# Reshaping a nanobody against a SnoaL-like domain-containing protein

A tryptophan on a helix marks this site on the target, a SnoaL-like domain-containing protein. The site also holds neighboring aspartates, a hydrophobic patch and a loop rich in proline and glycine. All structures here are computed rather than measured, so every effect on binding is a prediction.

Target sequence: MSMHPPHTIAPSDLPQTITRYLRAHRDRDTATAVTAFTGDATVTDDGNTYQGATAIEQWLKRSATEFTFTIELTDAQQTDPTHYVVTHHLEGNFPGGSVDLRYRFSLRDDLIERLIIEP

Starting nanobody: QLQLQESGPGLVKPSETLSLTCTVSGGSISERGYYWGWIRQPPGKGLEWIGHILDGRITKYNPSLENRVTISVDTSKNQFSLKLSSVTAADTAVYYCARGGRTPLSPPHRGQGTLVTVSS

Computed backbone of the complex, before any changes:
């Protein structure tokens, strides 16, 4: 009864909901990005939690107005059938200038029910 | 709960040095993994990052201001400060001290802000 070990997958093998979210976020399309979440979803960004679609939409809008940065997907892993970890490298005008972020997705019914973002 | 409070003169004469202090309560400026810094908003304009200090020692400043800015910490008072030299009217703004997390995807925790006017 070993746990399902993490394994690397190609970005093209990510669930469509995750790729829809990542593309919409890159394109600053907050309306499309919000559709990737369940109605009761949470996003935790560096320890700050946003509950439900309204809070998530406001979080998405604020990130688009404070900093400019590029985002490059550098790794994708599946840890079990409904959990994924996607790593991005960001560079931009924010404090520190660059950072690697891990996006931990938990899916329910092919939608994102929890997203945790952390370095 | 973390609170940040700006203090310092609200009026500064041109060519002088703007000096502000941020007092931190409900958290420690020595806590690793956080950026402690300053942001300003000139009248009618967007927010402008001034600079920050990481872990009390690693500074990074906005290149447009770096010749005139110094950010420093006083861990014994749980405070950090901003000095901006040779000010002009263009430096009139609401100044905020802030604690930034390790991602650019959320806004930093900011103080209430203090208006600094540069005027003779």
């Amino acid at each position: 009864m070993s746990m399902h070990p993490p394994h690397t997958i190609a970005p093209s093998d990510l669930p469509q909901t995750i790729t829809r979210y990542l593309r919409a976020h890159r394109d600053r399309d907050t309306a499309t990005a919000v559709t990737a979440f369940t109605g009761d979803a949470t996003v935790t960004d560096d320890g700050n939690t946003y509950q439900g679609a309204t809070a998530i939409e406001q979080w998405l809008k604020r990130s688009a107005t404070e900093f400019t940065f590029t985002i490059e997907l550098t790794d994708a892993q599946q840890t079990d059938p409904t959990h994924y970890v996607v790593t991005h490298h960001l560079e931009g005008n924010f404090p520190g200038g660059s950072v690697d972020l891990r996006y931990r997705f938990s899916l329910r019914d092919d939608l994102i029910e929890r997203l945790i973002i952390e370095p | 709960q973390l609170q940040l409070q700006e203090s310092g003169p609200g009026l500064v004469k041109p060519s002088e040095t703007l000096s502000l202090t941020c007092t931190v309560s409900g958290g420690s400026i020595s806590e690793r993994g956080y950026y402690w810094g300053w942001i300003r908003q000139p009248p009618g304009k967007g927010l402008e990052w001034i600079g920050h200090i990481l872990d009390g020692r690693i500074t990074k400043y906005n290149p447009s201001l770096e010749n005139r800015v110094t950010i420093s910490v006083d861990t014994s008072k749980n405070q950090f400060s901003l000095k901006l030299s040779s000010v002009t009217a263009a430096d009139t703004a609401v100044y905020y001290c802030a604690r930034g997390g390790r991602t650019p995807l959320s806004p930093p925790h900011r103080g209430q802000g203090t208006l600094v006017t540069v005027s003779s």

Numbering runs sequentially along each chain, not by an antibody scheme. At the start, the binder's CDR3 loop makes most of the contacts, reaching target Asp45, Asp46, Trp59 and Phe69. Each variant is built on the working design, the best so far, and compared with it. All replacements are in the binder.

## Y35R

What does Y35R do in CDR1?

It is expected to hurt. Binder Tyr35 rests against target Pro95 and Gly96, while the arginine variant cannot be placed reliably. An aromatic ring suits a proline surface, and the starting design may depend on that contact.

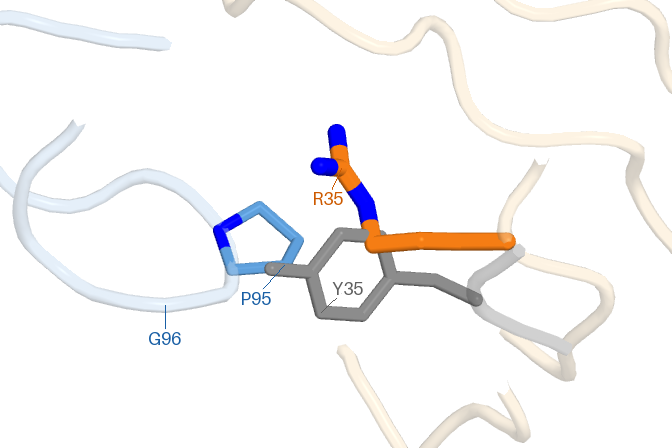
Y35R beside target Pro95 and Gly96, with the old side chain gray, the new one orange and target residues blue. These views use one predicted model apiece and draw its polar contacts as dashes; the description keeps to bonds found in a majority of the models.

## T103R+P108L

How does CDR3 take T103R+P108L?

The pair is expected to hurt. Binder Thr103 hydrogen-bonds to target Asp45 and lies against Asp46, Leu101 and Pro119, whereas binder Pro108 only grazes target Glu66. No dependable complex emerges afterward. Arginine may be too long for the threonine's space, but neither replacement is isolated.

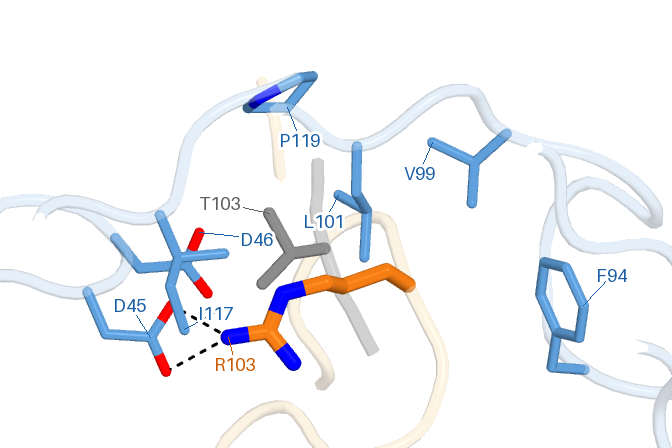
T103R among target Asp45, Asp46, Leu101 and Pro119.

## G100L

What comes of adding a CDR3 side chain with G100L?

Little change is expected, and the working design stays. Binder Gly100 has no lasting contact, while leucine reaches target Pro95. That gain may be offset elsewhere: binder Thr103 leaves target Asp46, and binder Ser106 loses its hydrogen bond to target Trp59.

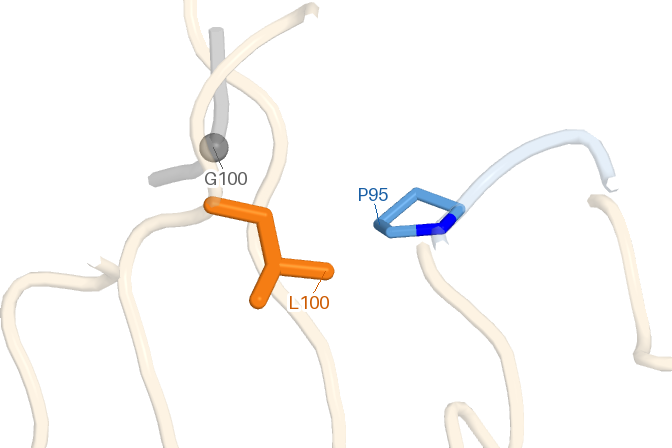
G100L next to target Pro95.

## Y35D

What about an acid in CDR1, with Y35D?

This replacement is expected to hurt. The model finds no convincing arrangement for the variant. Short, charged aspartate is probably a poor substitute for the ring that covers target Pro95 and Gly96.

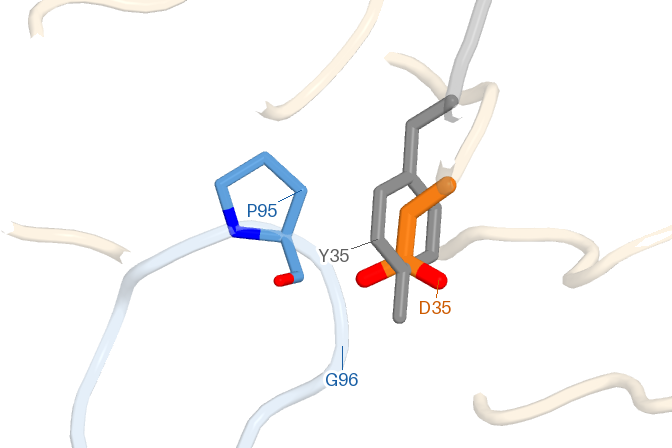
Y35D near target Pro95 and Gly96.

## Y35E

How does the longer acid of Y35E fare?

It too is expected to hurt, and the binder's placement is again uncertain. Glutamate adds reach but offers target Pro95 and Gly96 no flat face, which may be why all three charged replacements fall short in this design.

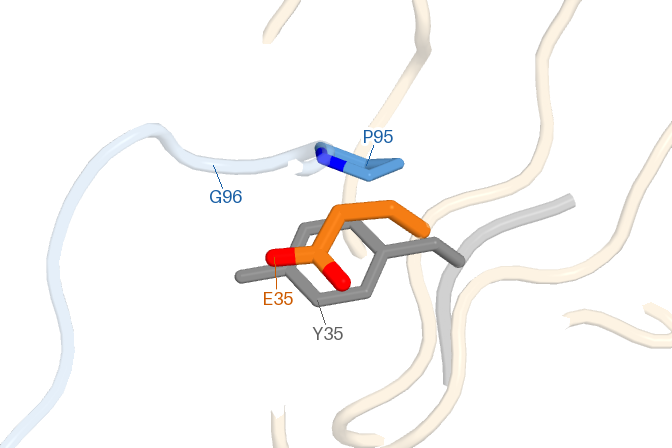
Y35E near target Pro95 and Gly96.

## G100L+L105S

What happens when CDR3 carries G100L+L105S?

The combination is expected to help, and it becomes the working design. Binder Leu100 meets target Pro95. Binder Leu105 had nestled among target Trp59, Phe69, Leu101 and Ile117; serine stays against Trp59 but trades a backbone hydrogen bond to it for a bond to target Asp45. Since G100L alone changes little, the serine seems to make the difference, at least alongside binder Leu100.

The wider interface also adjusts. Binder Leu47 reaches target Phe67, binder Lys60 bonds to the backbone of target Gly96, and binder His52 leaves target Pro95. Binder Ser106 exchanges side-chain bonds to target Asp45 and Trp59 for one to Asp46.

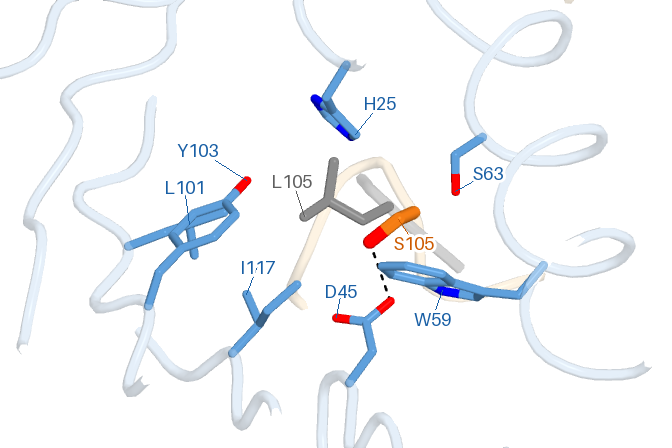
L105S among target Asp45, Trp59, Ser63, Leu101 and Ile117.

## T103K+P104L

Where does T103K+P104L leave CDR3?

It is expected to hurt badly. Binder Thr103 bonds to target Asp45, and binder Pro104 fits against target Phe69, Leu90 and Phe94. With both replaced, no trustworthy binding position remains. Added bulk or the loss of proline's rigidity could be responsible.

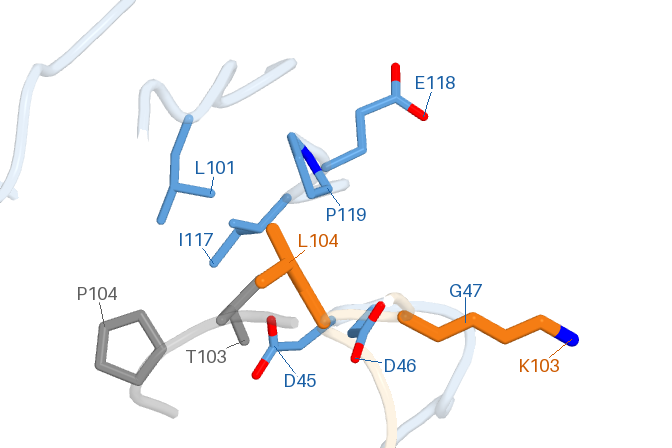
T103K+P104L laid onto the earlier design's pose, near target Asp45, Asp46, Leu101 and Pro119.

## Y35R

What does Y35R do now that CDR3 has changed?

Here it is expected to help, and it is carried forward. Binder Tyr35 no longer has a steady target contact, so removing the ring probably costs little. Arginine only brushes target Pro95, while binder Trp49 gains target Gly97 and binder Ser106 loses its backbone bond to target Asp45. These shifts do not clearly explain the gain, but the reversal shows how a replacement depends on its surroundings.

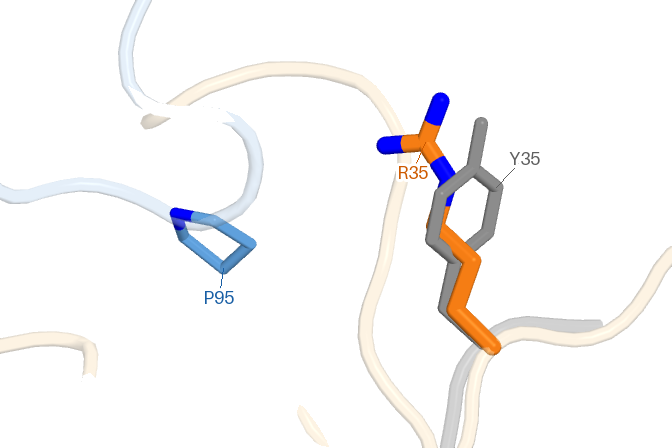
Y35R beside target Pro95.

## L54Y+S105T

What follows from L54Y+S105T, spanning CDR2 and CDR3?

Together they are expected to hurt. Neither leucine nor tyrosine at binder position 54 steadily touches the target. Binder Thr105 keeps the bond to target Asp45 and adds a backbone bond to Ser63, but lacks serine's close fit against Trp59 and Ser63. Binder Trp49 and Lys60 also let go of target Gly97 and Gly96, respectively.

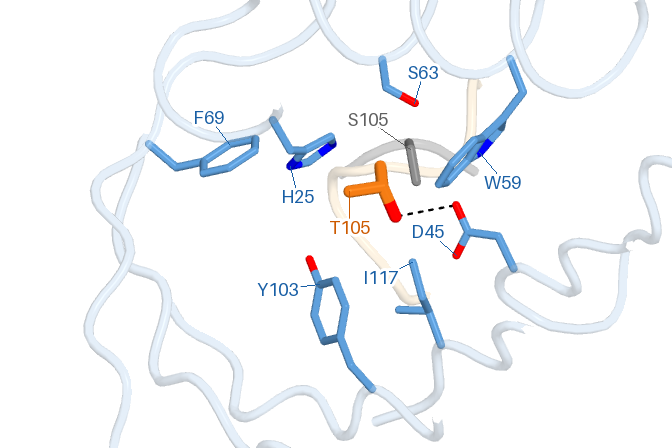
S105T among target Asp45, Trp59, Ser63 and Phe69.

## S105T

And S105T by itself?

Alone, it is also expected to hurt. Threonine retains the bond to target Asp45 and makes backbone bonds to target Trp59 and Ser63, yet the same contacts with target Gly96 and Gly97 disappear. Its extra methyl group may reseat CDR3 at the expense of the binder's hold on that target loop.

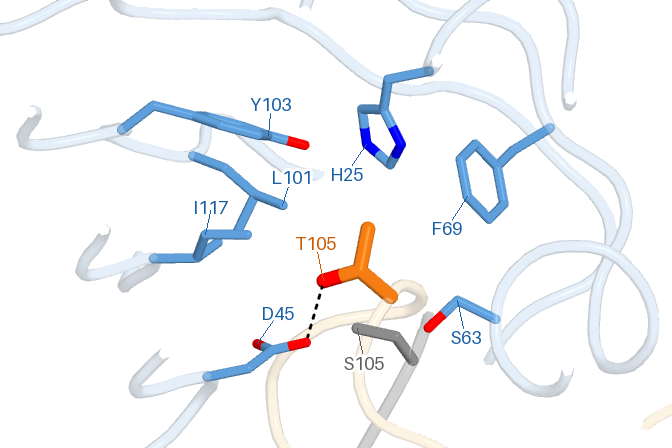
S105T near target Asp45, Ser63, Phe69 and Leu101.

## T103Y+S105I

How do the larger side chains of T103Y+S105I fare?

They are expected to hurt severely. Binder Tyr103 lies against target Asp46, Leu101 and Pro119, and binder Ile105 against target His25, Phe69 and Ile117, but neither keeps its predecessor's hydrogen bond to target Asp45. The binder shifts, and its Leu47 and Trp49 lose backbone bonds to target Asn93. Hydrophobic contact apparently cannot repay these polar losses.

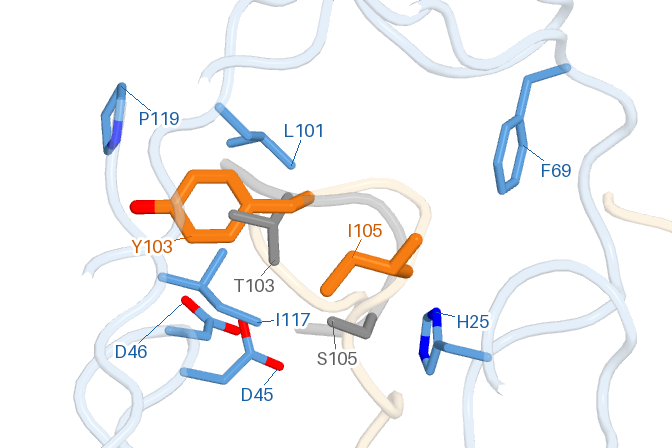
T103Y+S105I among target His25, Asp45, Asp46, Phe69 and Ile117.

## T103K

What does T103K do beside the target's aspartates?

It is expected to hurt greatly. Lysine replaces threonine's hydrogen bond with salt bridges to target Asp45 and Asp46. However, binder Arg102 loses its backbone bond and close fit to Asp46, and binder Leu47 loses its bond to target Asn93. The charge is complementary, but the long side chain seems to unseat other contacts.

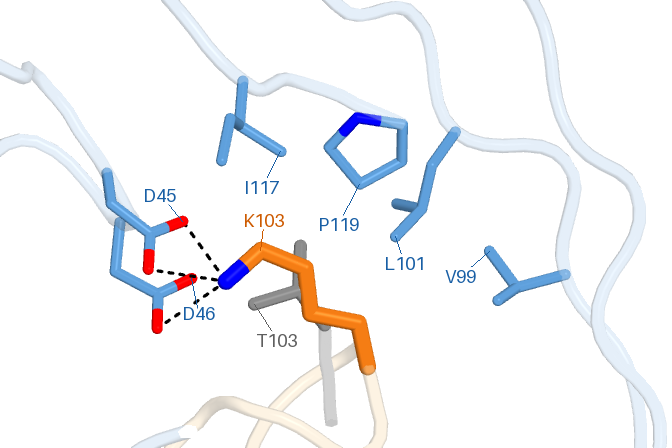
T103K beside target Asp45, Asp46 and Leu101.

## T103A+S105M

What if one side chain shrinks and another grows, as in T103A+S105M?

This variant is expected to hurt considerably. Binder Ala103 still touches target Leu101, and binder Met105 reaches target His25 and Phe69, with a backbone bond to Ser63. Neither has the hydroxyl that bonded to target Asp45, a plausible cause of the decline. The binder framework's bonds to target Asn93 vanish too.

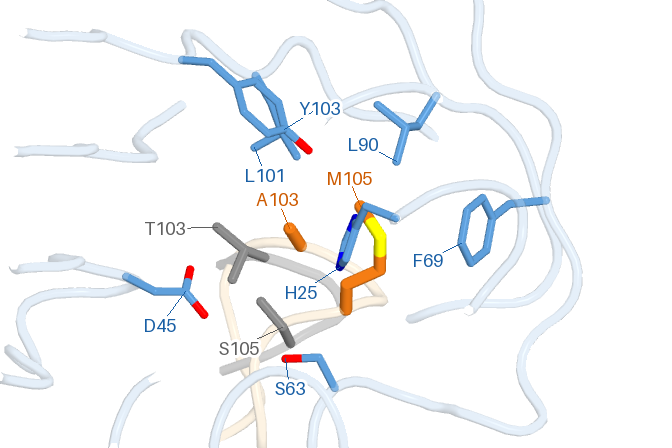
T103A+S105M among target His25, Asp45, Ser63, Phe69 and Leu101.

## G101N+P104M

How does CDR3 respond to G101N+P104M?

The change is expected to hurt sharply, leaving no well-defined complex. Binder Gly101 only skims target Asp46 and Pro95, while binder Pro104 sits against target Phe69, Leu90 and Phe94. Glycine and proline both shape backbones, so either replacement might distort the loop.

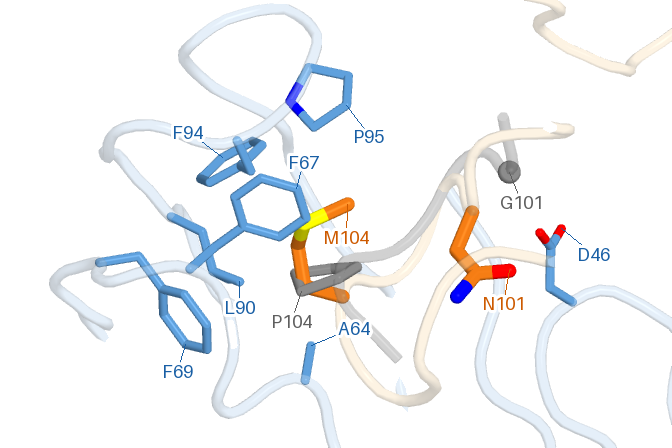
G101N+P104M near target Asp46, Phe69, Leu90, Phe94 and Pro95.

## R102N

What is the effect of removing a CDR3 charge with R102N?

Predicted binding is about the same, and the working design keeps Arg102. Asparagine gives up the salt bridge to target Asp46 and the contact with Pro119, but hydrogen-bonds to Asp46 and preserves the backbone bond. The charge therefore appears dispensable.

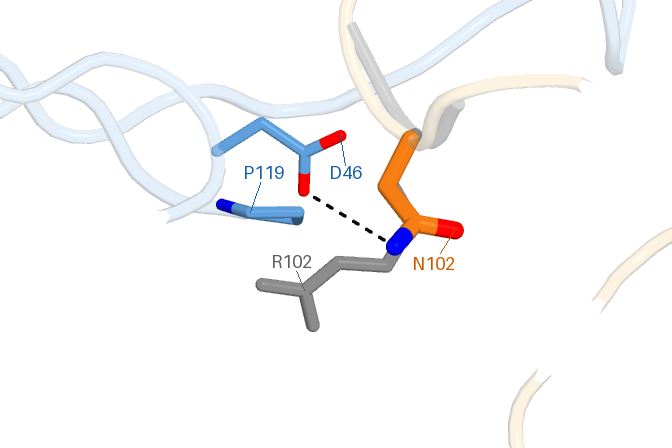
R102N beside target Asp46 and Pro119.

## S106D

And adding a CDR3 charge with S106D?

That is expected to hurt a great deal. Binder Ser106 hydrogen-bonds to target Asp46, whereas aspartate puts a negative charge close to both target Asp45 and Asp46. Repulsion is the likely reason. Binder Trp49 also loses touch with target Gly97.

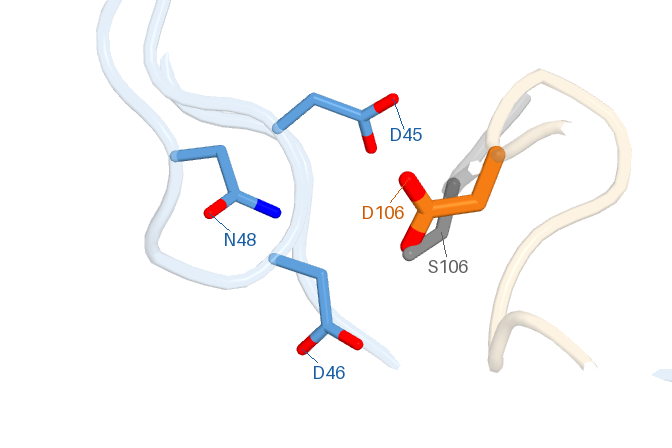
S106D near target Asp45, Asp46 and Asn48.

## P108G

What does P108G do to CDR3?

It is expected to help greatly, and it joins the working design. Binder Pro108 scarcely reaches target Glu66, and glycine makes no steady contact, so the benefit looks indirect. Binder Arg110 now forms a salt bridge with target Glu66, and binder Arg35 settles against target Pro95. A more flexible backbone may allow both.

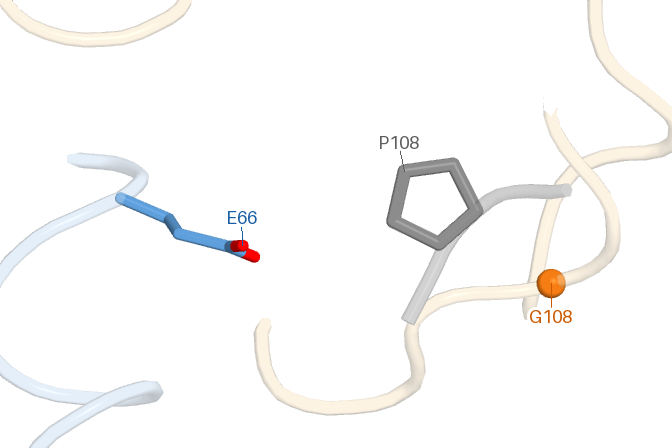
P108G beside target Glu66.

## L100G+S105L

What if L100G+S105L restores two starting residues?

The reversal is expected to hurt heavily. Binder Leu100 touches target Pro95, and binder Ser105 bonds to target Asp45 and Arg62. Without them, the binder has no reliable placement. This echoes the first variant and suggests that binder Arg35 is useful only with the revised CDR3.

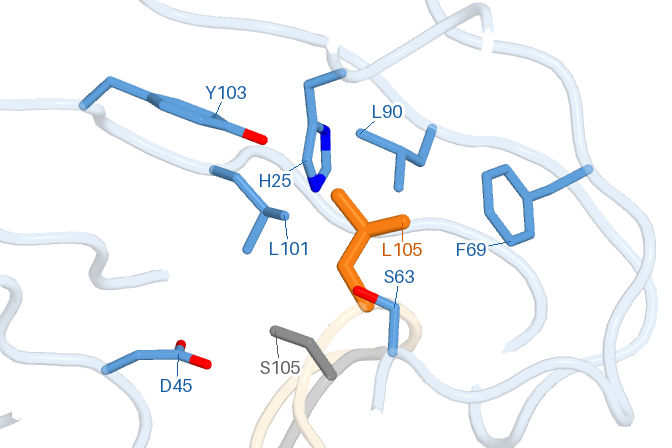
S105L among target Asp45, Ser63, Phe69 and Leu101.

## R102Y+P107L

What results from R102Y+P107L in CDR3?

These replacements are expected to hurt substantially. Binder Tyr102 keeps the backbone bond to target Asp46 but loses the salt bridge and the fit against Asp46 and Pro119. Binder Leu107 leans on target Arg62, which proline only grazed. Losing the side-chain hold on Asp46 may matter, though the two effects cannot be separated.

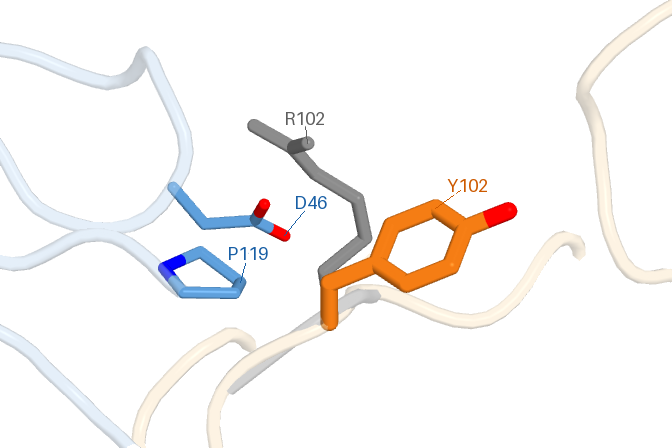
R102Y beside target Asp46 and Pro119.

## What the target wants

The best design carries Y35R+G100L+L105S+P108G. It is predicted to be far better than the start, with a confidently modeled interface.

Final sequence: QLQLQESGPGLVKPSETLSLTCTVSGGSISERGYRWGWIRQPPGKGLEWIGHILDGRITKYNPSLENRVTISVDTSKNQFSLKLSSVTAADTAVYYCARLGRTPSSPGHRGQGTLVTVSS

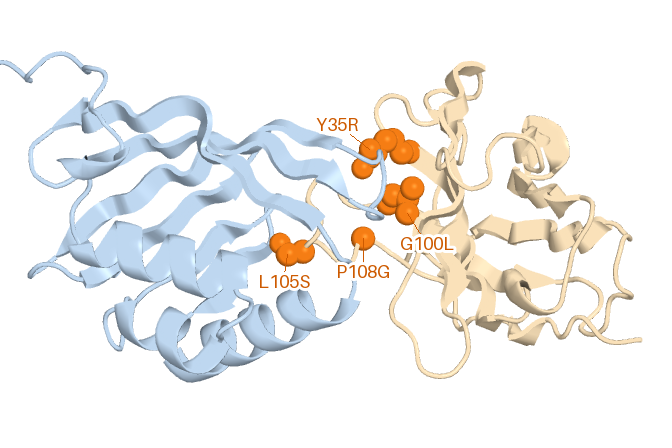
The whole final complex, with the target pale blue, the binder pale orange and side chains that differ from the start as orange spheres.

The predictions favor small hydroxyl side chains facing target Asp45 and Asp46: binder Thr103, Ser105 and Ser106. Binder position 102 takes arginine or asparagine, either of which engages Asp46 through both backbone and side chain. Binder Pro104 covers target Phe69, Leu90 and Phe94 and seems worth keeping, although it is never replaced alone.

Around this core, the models favor binder Leu100 against target Pro95, joined by binder Arg35 once CDR3 carries Leu100 and Ser105. They also favor a flexible binder Gly108, which appears to let binder Arg110 pair with target Glu66. Binder Leu47, Trp49 and Lys60 hold the target loop from Asn93 to Gly97, and CDR3 replacements can loosen that hold from a distance.

The predictions argue against long or bulky residues at binder position 103, enlarging Ser105, an acid at 106, and a charge at 35 with the original CDR3. A new salt bridge or hydrophobic contact is not expected to help when it costs the surrounding hydrogen bonds.